Reading the interface of a minibinder for an HxlR family regulator

The starting design is a helical minibinder of 93 residues, modelled with its second helix lying across a bacterial transcriptional regulator of the HxlR family. All structures and outcomes here are computational predictions, not measured results.

Target sequence: MYSIDDKDYPCSTSVAMRFIGGKWKAAILIHLRDKKRYSELRKELGNITERTLSLQLKELEADGVVIRTVLTDKPPLRVEYELSKFGQTLIPLLDTISAFGREIAKNSDKVIIVQKECSMLNEQ

Starting design: ESEEAKEDEEKYREFYELLKNSGLSPEKQDKMQMEFYAAQEEFADFVEKVEKKMKGMSPETKARITKKLYLLNIAQVEIAMEILREEAAEANQ

A model of the two together, with the target as the first chain:
């Protein structure tokens, strides 16, 4: 059993999911392979709301997975995000999860592939 | 360099000090800060589009437009501070 911020987690898998789980966190991290401005990241994720993206990024920052940089050298201020050193170590795992997700989509009637719009990149 | 960049930085400092001393819960402070950043990012996108359209304009015209963009940024930060003052006043009643 593990404890994070006074909450118990039954196994190492549940610890990992505490950091990268949910609909958006893994996708955000993959899109941060390269440093991105907040607006770039939001556009790439497509249908994510500003409220949701801001909340997810704040949690990832608090967990030490992403780094936020506020740029004030030229008005208006800009906000950039990048993976921390720890966050970079997660990319090979996230690539494996993405590959598994594509296999699920091929093999499950529950997964409907819809036409790409302004959402995440369409992968083969 | 600029006097504009220094004035903007002072305004950002005023906002952060007001937020820090607001009496609002940490959750509300975080929310207001994130909203402020998002608004600044949206305006930065607009400024970049304007700067692209200014390519080829006279230096005099570029200067006039740039000054207006600067004043708009100051006004946005001042509006954010007015909203924050109202939130803080309600929280302290």
């Amino acid at each position: 059993m593990y404890s994070i911020d006074d909450k118990d987690y039954p196994c190492s898998t549940s610890v990992a999911m505490r950091f990268i789980g949910g609909k958006w966190k893994a996708a955000i991290l993959i899109h941060l392979r390269d440093k991105k401005r907040y607006s770039e990241l939001r556009k790439e994720l497509g249908n994510i709301t500003e409220r949701t993206l801001s909340l997810q990024l704040k949690e990832l920052e608090a967990d030490g997975v992403v780094i936020r940089t506020v740029l004030t050298d030229k008005p208006p201020l800009r906000v950039e995000y990048e993976l921390s050193k720890f966050g970079q170590t997660l990319i090979p795992l996230l690539d494996t999860i993405s590959a598994f997700g594509r296999e699920i989509a091929k093999n499950s009637d529950k997964v409907i592939i819809v036409q790409k719009e302004c959402s995440m990149l369409n992968e083969q | 360099e600029s006097e504009e960049a220094k004035e903007d930085e002072e305004k950002y400092r005023e906002f952060y000090e007001l937020l820090k001393n607001s009496g609002l819960s940490p959750e509300k402070q975080d929310k207001m800060q994130m909203e402020f950043y998002a608004a600044q990012e949206e305006f930065a996108d607009f400024v970049e589009k304007v700067e692209k359209k200014m390519k080829g304009m006279s230096p005099e015209t570029k200067a006039r437009i740039t000054k207006k963009l600067y004043l708009l940024n100051i006004a946005q930060v001042e509006i954010a501070m007015e909203i924050l003052r109202e939130e803080a006043a309600e929280a302290n009643q």

The binder's helix 2 meets the target's helices around S39, R42 and K58, its strands at R68, V70 and V79, and its loop from T72 to L77. Helices 1 and 3 also touch that loop. Each mutant is made from the best design so far, called the incumbent, and compared with it.

What happens when E42Q removes the charge from a helix 2 glutamate that forms a salt bridge with target R42? The mutant scores about level with the start, which remains the incumbent. The glutamine only grazes R42, so this ion pair seems to contribute little.

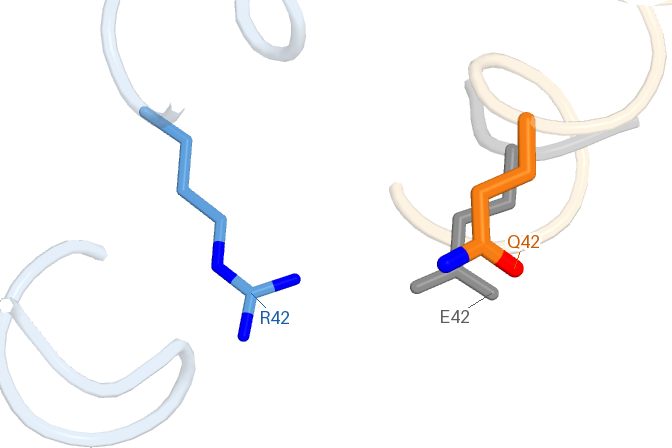
E42Q beside target R42, with the old side chain in gray, the new one in orange and target residues in blue. In every panel, a dashed line is a polar contact in that particular model; the text counts only contacts that most of the models share.

How does E51M fare, replacing the helix 2 glutamate paired with target K74? It scores below the incumbent and cannot be placed reliably on the target. Methionine cannot form the salt bridge, which may help hold the loop.

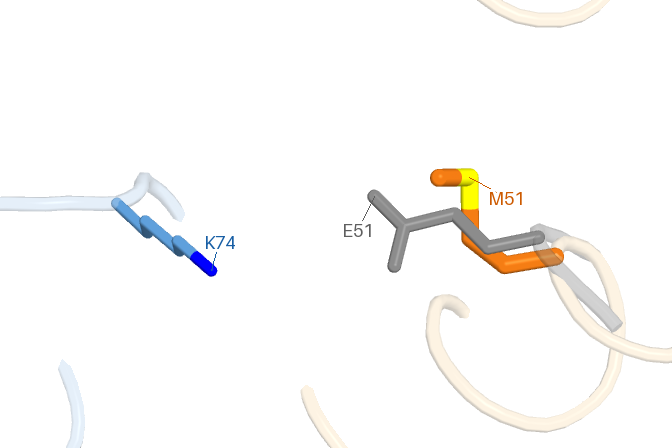
E51M shown with target K74.

What if Y37Q changes the helix 2 tyrosine lying on target R68, V70, L77 and V79, while N73E changes a helix 3 contact with target P76? The calculation strongly disfavors the pair and yields no dependable pose. Losing the ring or putting a charge beside proline could each hurt, and the two cannot be separated here.

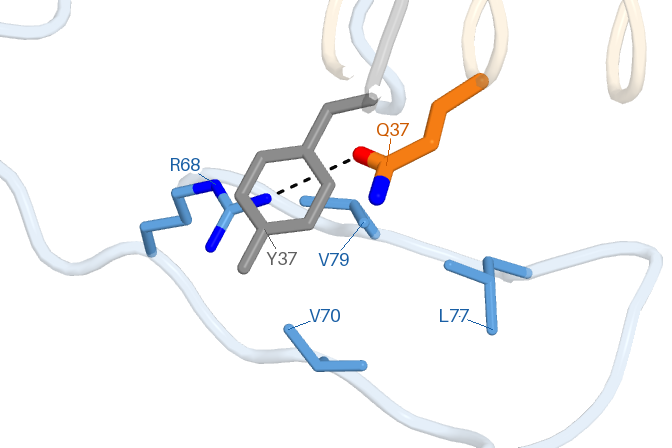
Y37Q among target R68, V70, L77 and V79.

And if A38W and A44E enlarge two helix 2 alanines, the first against target E50 and the second against target P76 and R78? This mutant is far inferior by the score, and its placement is uncertain. Crowding at either site is a plausible cause.

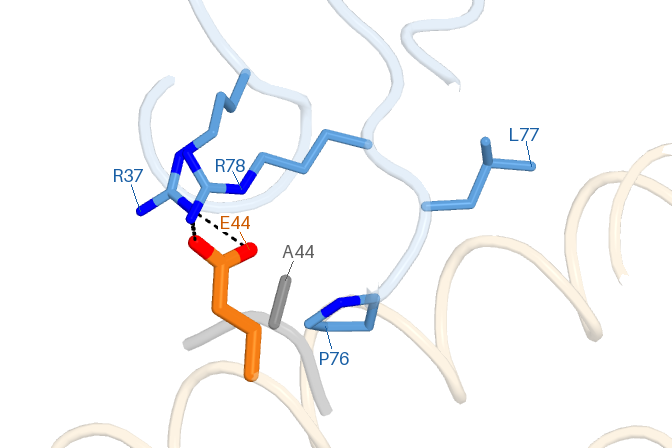
A44E with target R37, P76, L77 and R78.

What comes of E9F, at a helix 1 residue that just brushes target T72, together with A39K, at a helix 2 residue with no regular partner? The mutant scores above the incumbent and replaces it, so both edits carry forward. F9 rests on target T72, K74 and P75, and binder A5, Y12 and Y70 also gain contact with P75, although some contacts elsewhere lapse. K39 has no consistent partner in this model. An aromatic ring against the proline loop is the likelier explanation, but neither edit is tested alone.

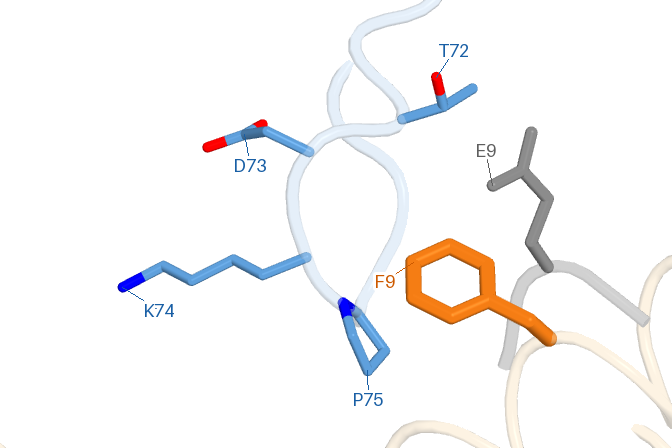
E9F beside target T72, D73, K74 and P75.

Does Q33D matter, where a helix 2 glutamine skims target R68? The score hardly moves, and the incumbent stays. The shorter aspartate makes no lasting contact, so a nearby opposite charge is apparently not enough to make a salt bridge.

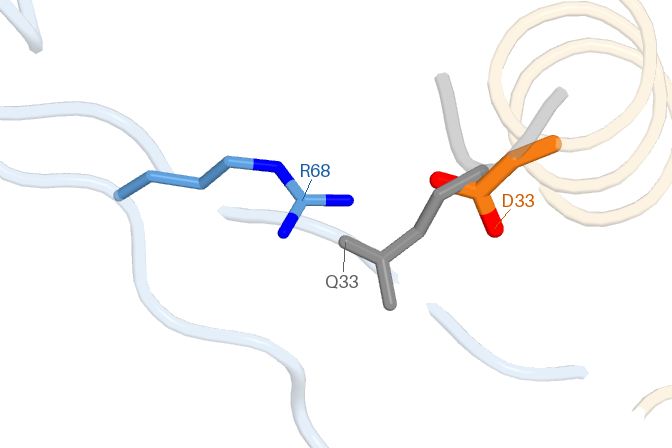
Q33D near target R68.

How are E41L and A44M received together? Binder E41 pairs with target R37 and hydrogen bonds to the S39 side chain and the backbone of S39 and V79, while binder A44 sits on target P76 and R78. The mutant scores far below the incumbent, without a trustworthy pose. Leucine's side chain cannot make those polar bonds, and methionine may crowd the loop.

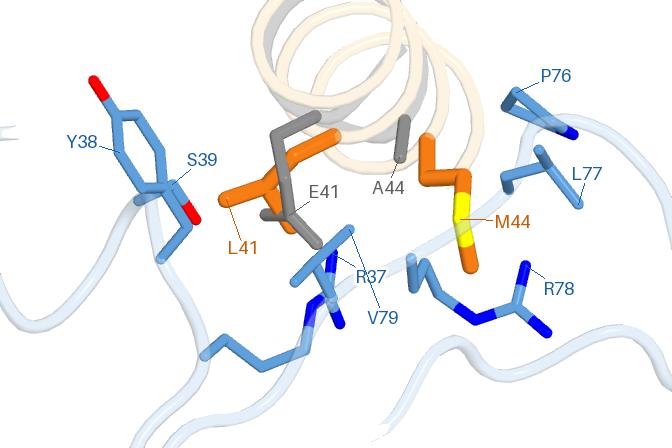
E41L and A44M overlaid on the earlier pose, with target R37 to S39 and P76 to V79.

What about Q40Y, at the helix 2 glutamine that touches target P76 and L77 and hydrogen bonds to the L77 backbone? It is heavily disfavored by the calculation, and no reliable arrangement emerges. A bulky, rigid tyrosine probably cannot reproduce the amide's backbone bond in that space.

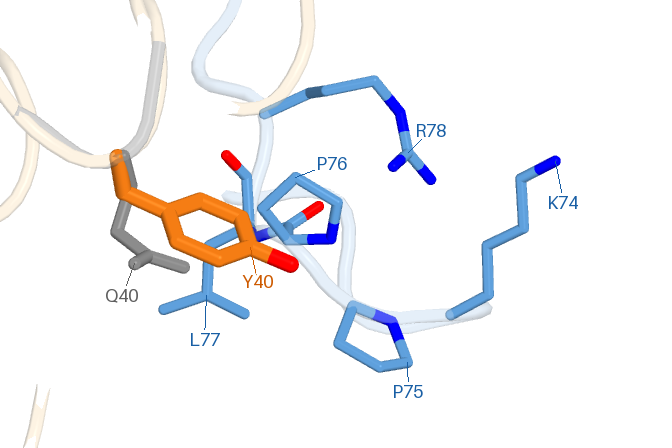
Q40Y overlaid on the earlier pose, with target K74 to R78.

What does Y37W do in place of the tyrosine covering target R68, V70, L77 and V79? The result is roughly a tie, and tyrosine stays. Tryptophan keeps R68, V70 and V79 but not L77, suggesting that another aromatic face can serve on this patch.

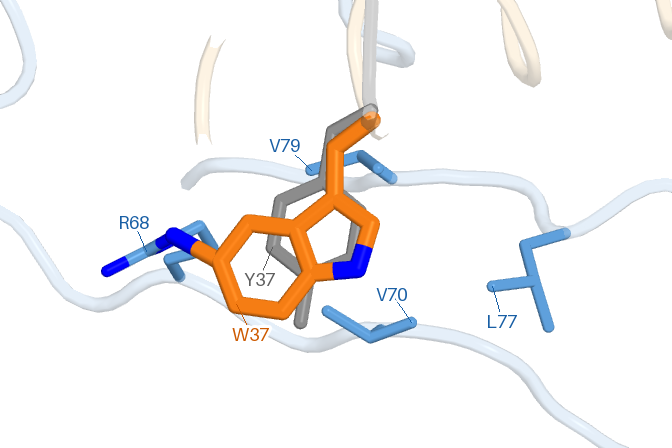
Y37W with target R68, V70, L77 and V79.

How about Y37M on that same patch, with N73Q at the helix 3 contact with target P76? By the score, this mutant is much inferior, and its position is unresolved. A flexible hydrophobic chain may be a poor substitute for a flat ring, though N73Q could share the blame.

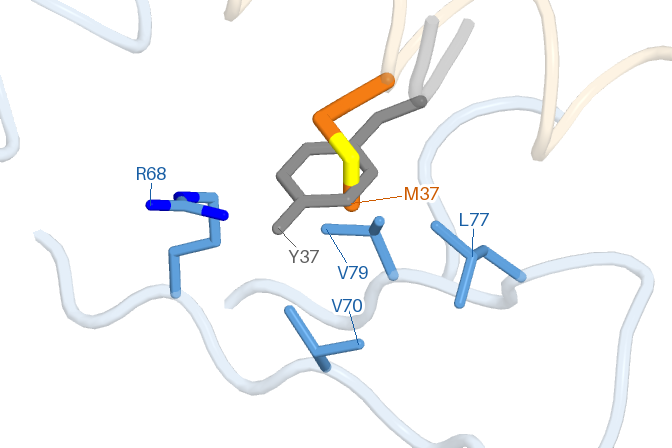
Y37M with target R68, V70, L77 and V79.

What follows from D8L, at a helix 1 contact with target P75, and A44Y, at the alanine against target P76 and R78? The pair scores far below the incumbent. L8 still meets P75, and Y44 keeps its partners and adds target R37, but binder A5 and Y12 leave P75 and binder Q40 leaves P76. The added bulk at either site may disturb how the loop sits.

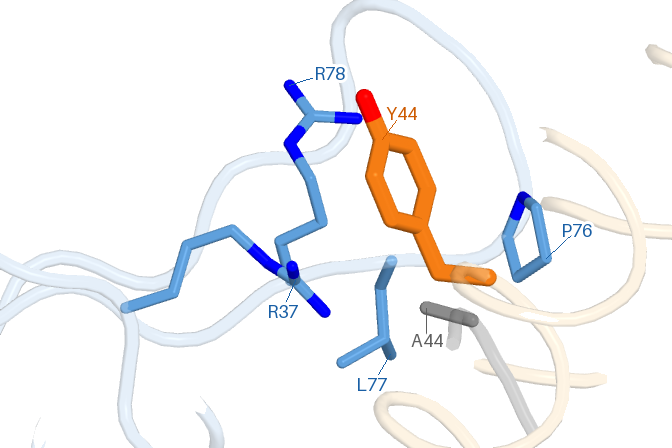
A44Y beside target R37, P76, L77 and R78.

Where does Y37R rank, changing only the tyrosine on target R68, V70, L77 and V79? The calculation disfavors it sharply and settles on no convincing pose. Arginine would bring positive charge near target R68 and probably covers the hydrophobic residues less well than an aromatic ring.

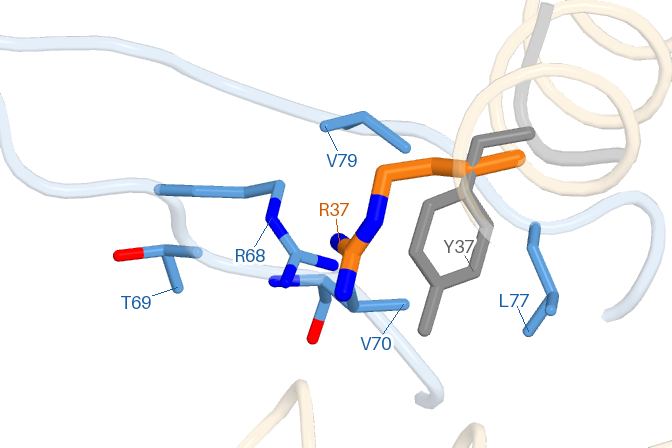
Y37R overlaid on the earlier pose, with target R68, T69, V70, L77 and V79.

What is the effect of F36I, at a helix 2 phenylalanine in only glancing contact with target L77? It proves far inferior by the score. I36 has no persistent target contact, binder Y12 loses target P75 and its bond to the L77 backbone, and binder N73 loses target P76. The phenylalanine may act indirectly, bracing the helices that surround the loop.

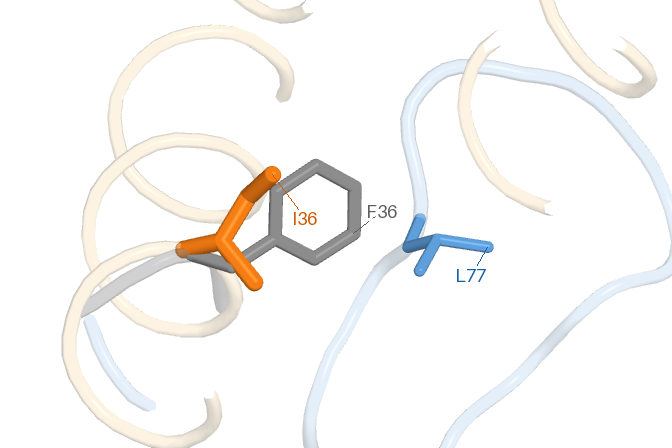
F36I near target L77.

What if E41D shortens the acid that bonds to target R37, S39 and V79? This mutant scores far above the incumbent and takes its place. D41 keeps the salt bridge and those hydrogen bonds, and adds bonds involving target R37 and the backbone of Y38 and L77. Binder E42 now rests on target Y38 and S39, while a few other contacts go, including binder Y12's bond to L77. Being one carbon shorter probably lets the acid fit the backbone groups with helix 2 seated closer.

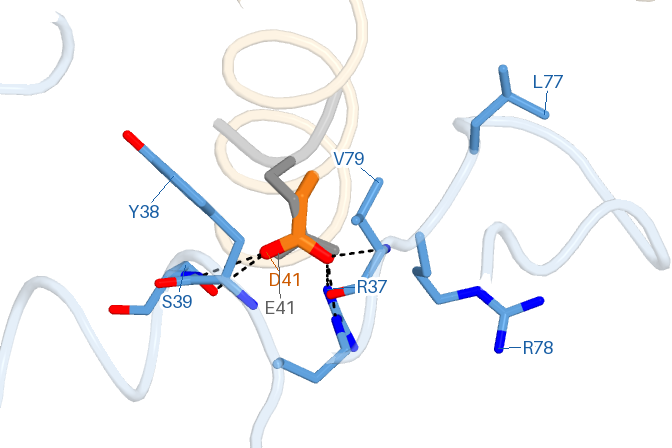
E41D among target R37 to S39 and L77 to V79.

How do D8A, at the contact with target P75, and K31E, at a helix 2 lysine close to target R51, work together? The calculation favors this mutant, which becomes the incumbent with both edits. A8 still touches P75, and E31 forms a salt bridge with R51. Binder M34 and Y70 regain target S54 and P75 respectively, though binder Q40 loses P76 and D41 loses its backbone bond to L77. Turning repulsion into attraction is a likely reason, but D8A may also contribute.

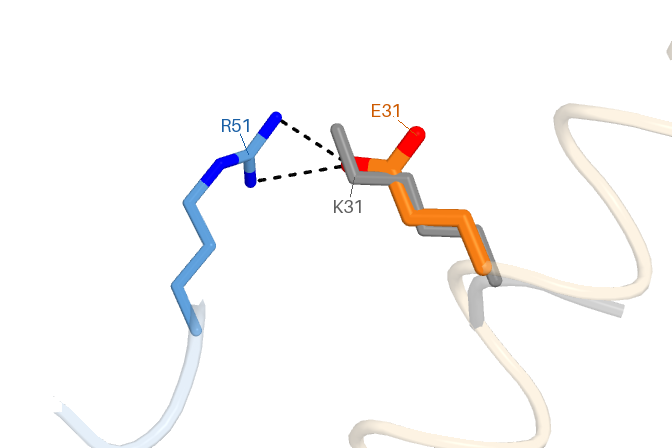
K31E beside target R51.

What happens when D41E lengthens the acid bonded to target R37, Y38, S39 and V79, and Y70M replaces a helix 3 tyrosine on target P75? The mutant lands far below the incumbent in score. M70 still meets P75, but E41 lacks the bond to the Y38 backbone. Given the earlier single edit at 41, the longer acid is the probable cause, with the share of Y70M unknown.

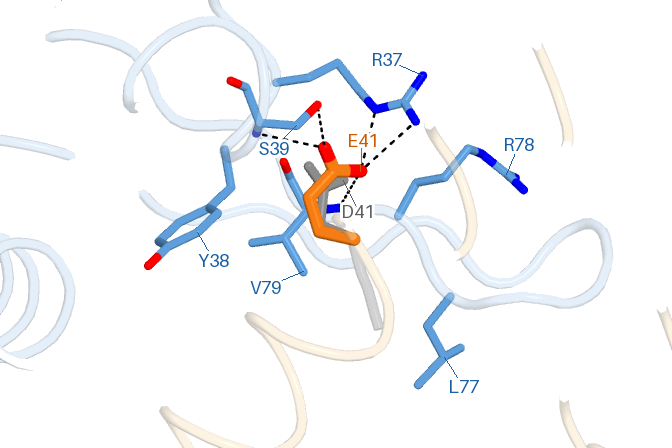
D41E among target R37 to S39 and L77 to V79.

And Y12M, at a helix 1 contact with target P75 and L77, combined with E27D, at a helix 2 residue that scarcely reaches target K58? The calculation has no real preference, so neither edit is kept. M12 touches the same partners, and D27 makes a backbone hydrogen bond with K58. Position 12 seems able to do without a ring, unless the edits offset each other.

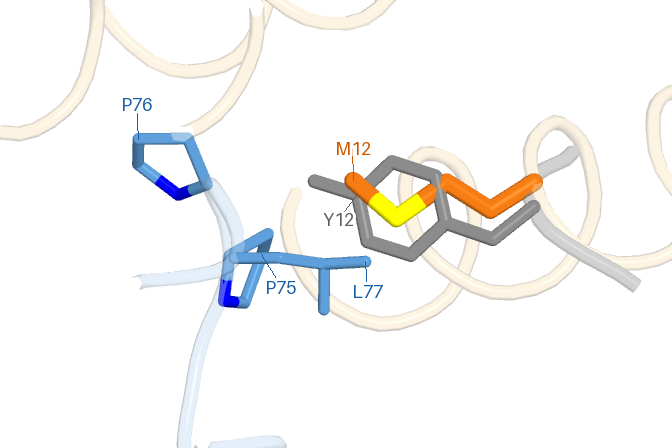
Y12M with target P75, P76 and L77.

What results from M34A, at the helix 2 methionine on target S54 and K58, plus Y37D, at the ring on target R68, V70, L77 and V79? The pair is greatly inferior by the score. A34 makes only faint contact, and D37 forms a salt bridge with R68 but leaves the hydrophobic residues. Binder Q40 also loses its bond to L77. New ion pairs apparently cannot repay the packing lost at these two sites.

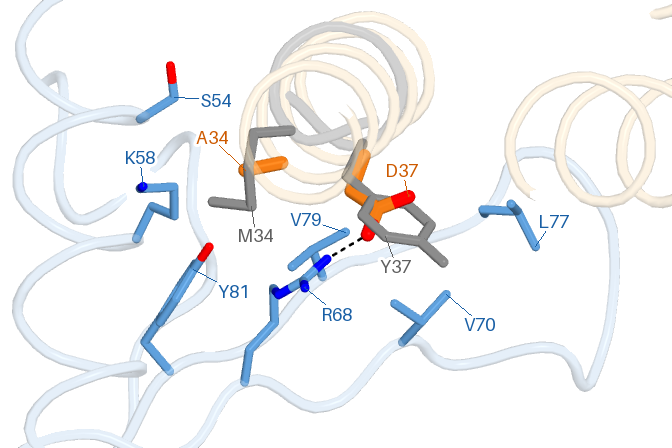
Y37D and M34A with target S54, K58, R68, V70, L77, V79 and Y81.

Does anything change with D30A, at the helix 2 aspartate lying against target K58? The two designs score about the same, and the incumbent stands. Alanine still touches K58, so the charge here appears dispensable.

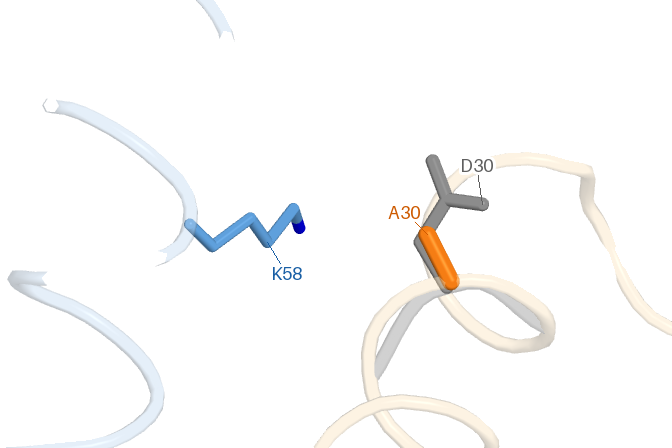
D30A beside target K58.

The best design overall carries D8A, E9F, K31E, A39K and E41D. It scores far above the start, and its interface is predicted with confidence.

Final design: ESEEAKEAFEKYREFYELLKNSGLSPEKQDEMQMEFYAKQDEFADFVEKVEKKMKGMSPETKARITKKLYLLNIAQVEIAMEILREEAAEANQ

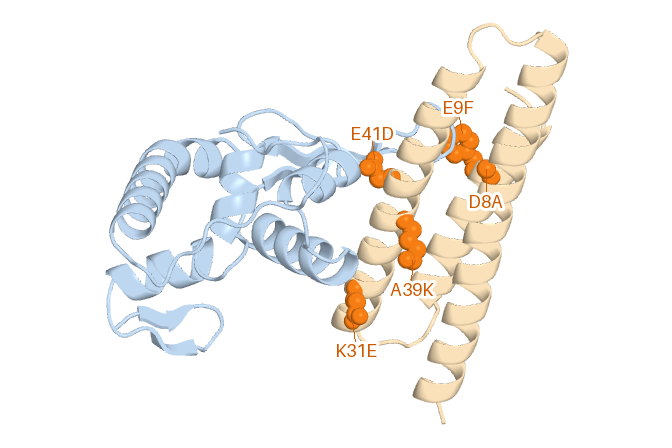
The final complex, with the target in pale blue, the binder in pale orange and side chains that differ from the start as orange spheres.

What, then, does this target want from a binder? The predictions favor an interface carried by helix 2. Aspartate at 41 bonds to target R37, Y38, S39 and V79, glutamine at 40 reaches the L77 backbone, and tyrosine or tryptophan at 37 covers the patch around target V70 and V79. Phenylalanine at 36 appears to support the fit, and glutamate is preferred to methionine at 51.

On the weaker evidence of paired edits, the predictions also favor an aromatic residue at binder position 9 against the target's loop, an acid at 31 facing target R51, and a small residue at 44. Binder K39 pairs with target E50 in the final model, though its own worth is untested, and the charges at binder positions 30 and 42 seem to matter little. The calculation argues against nonaromatic residues at 37, a longer or nonpolar side chain at 41, tyrosine at 40, isoleucine at 36 and, probably, bulk at 44.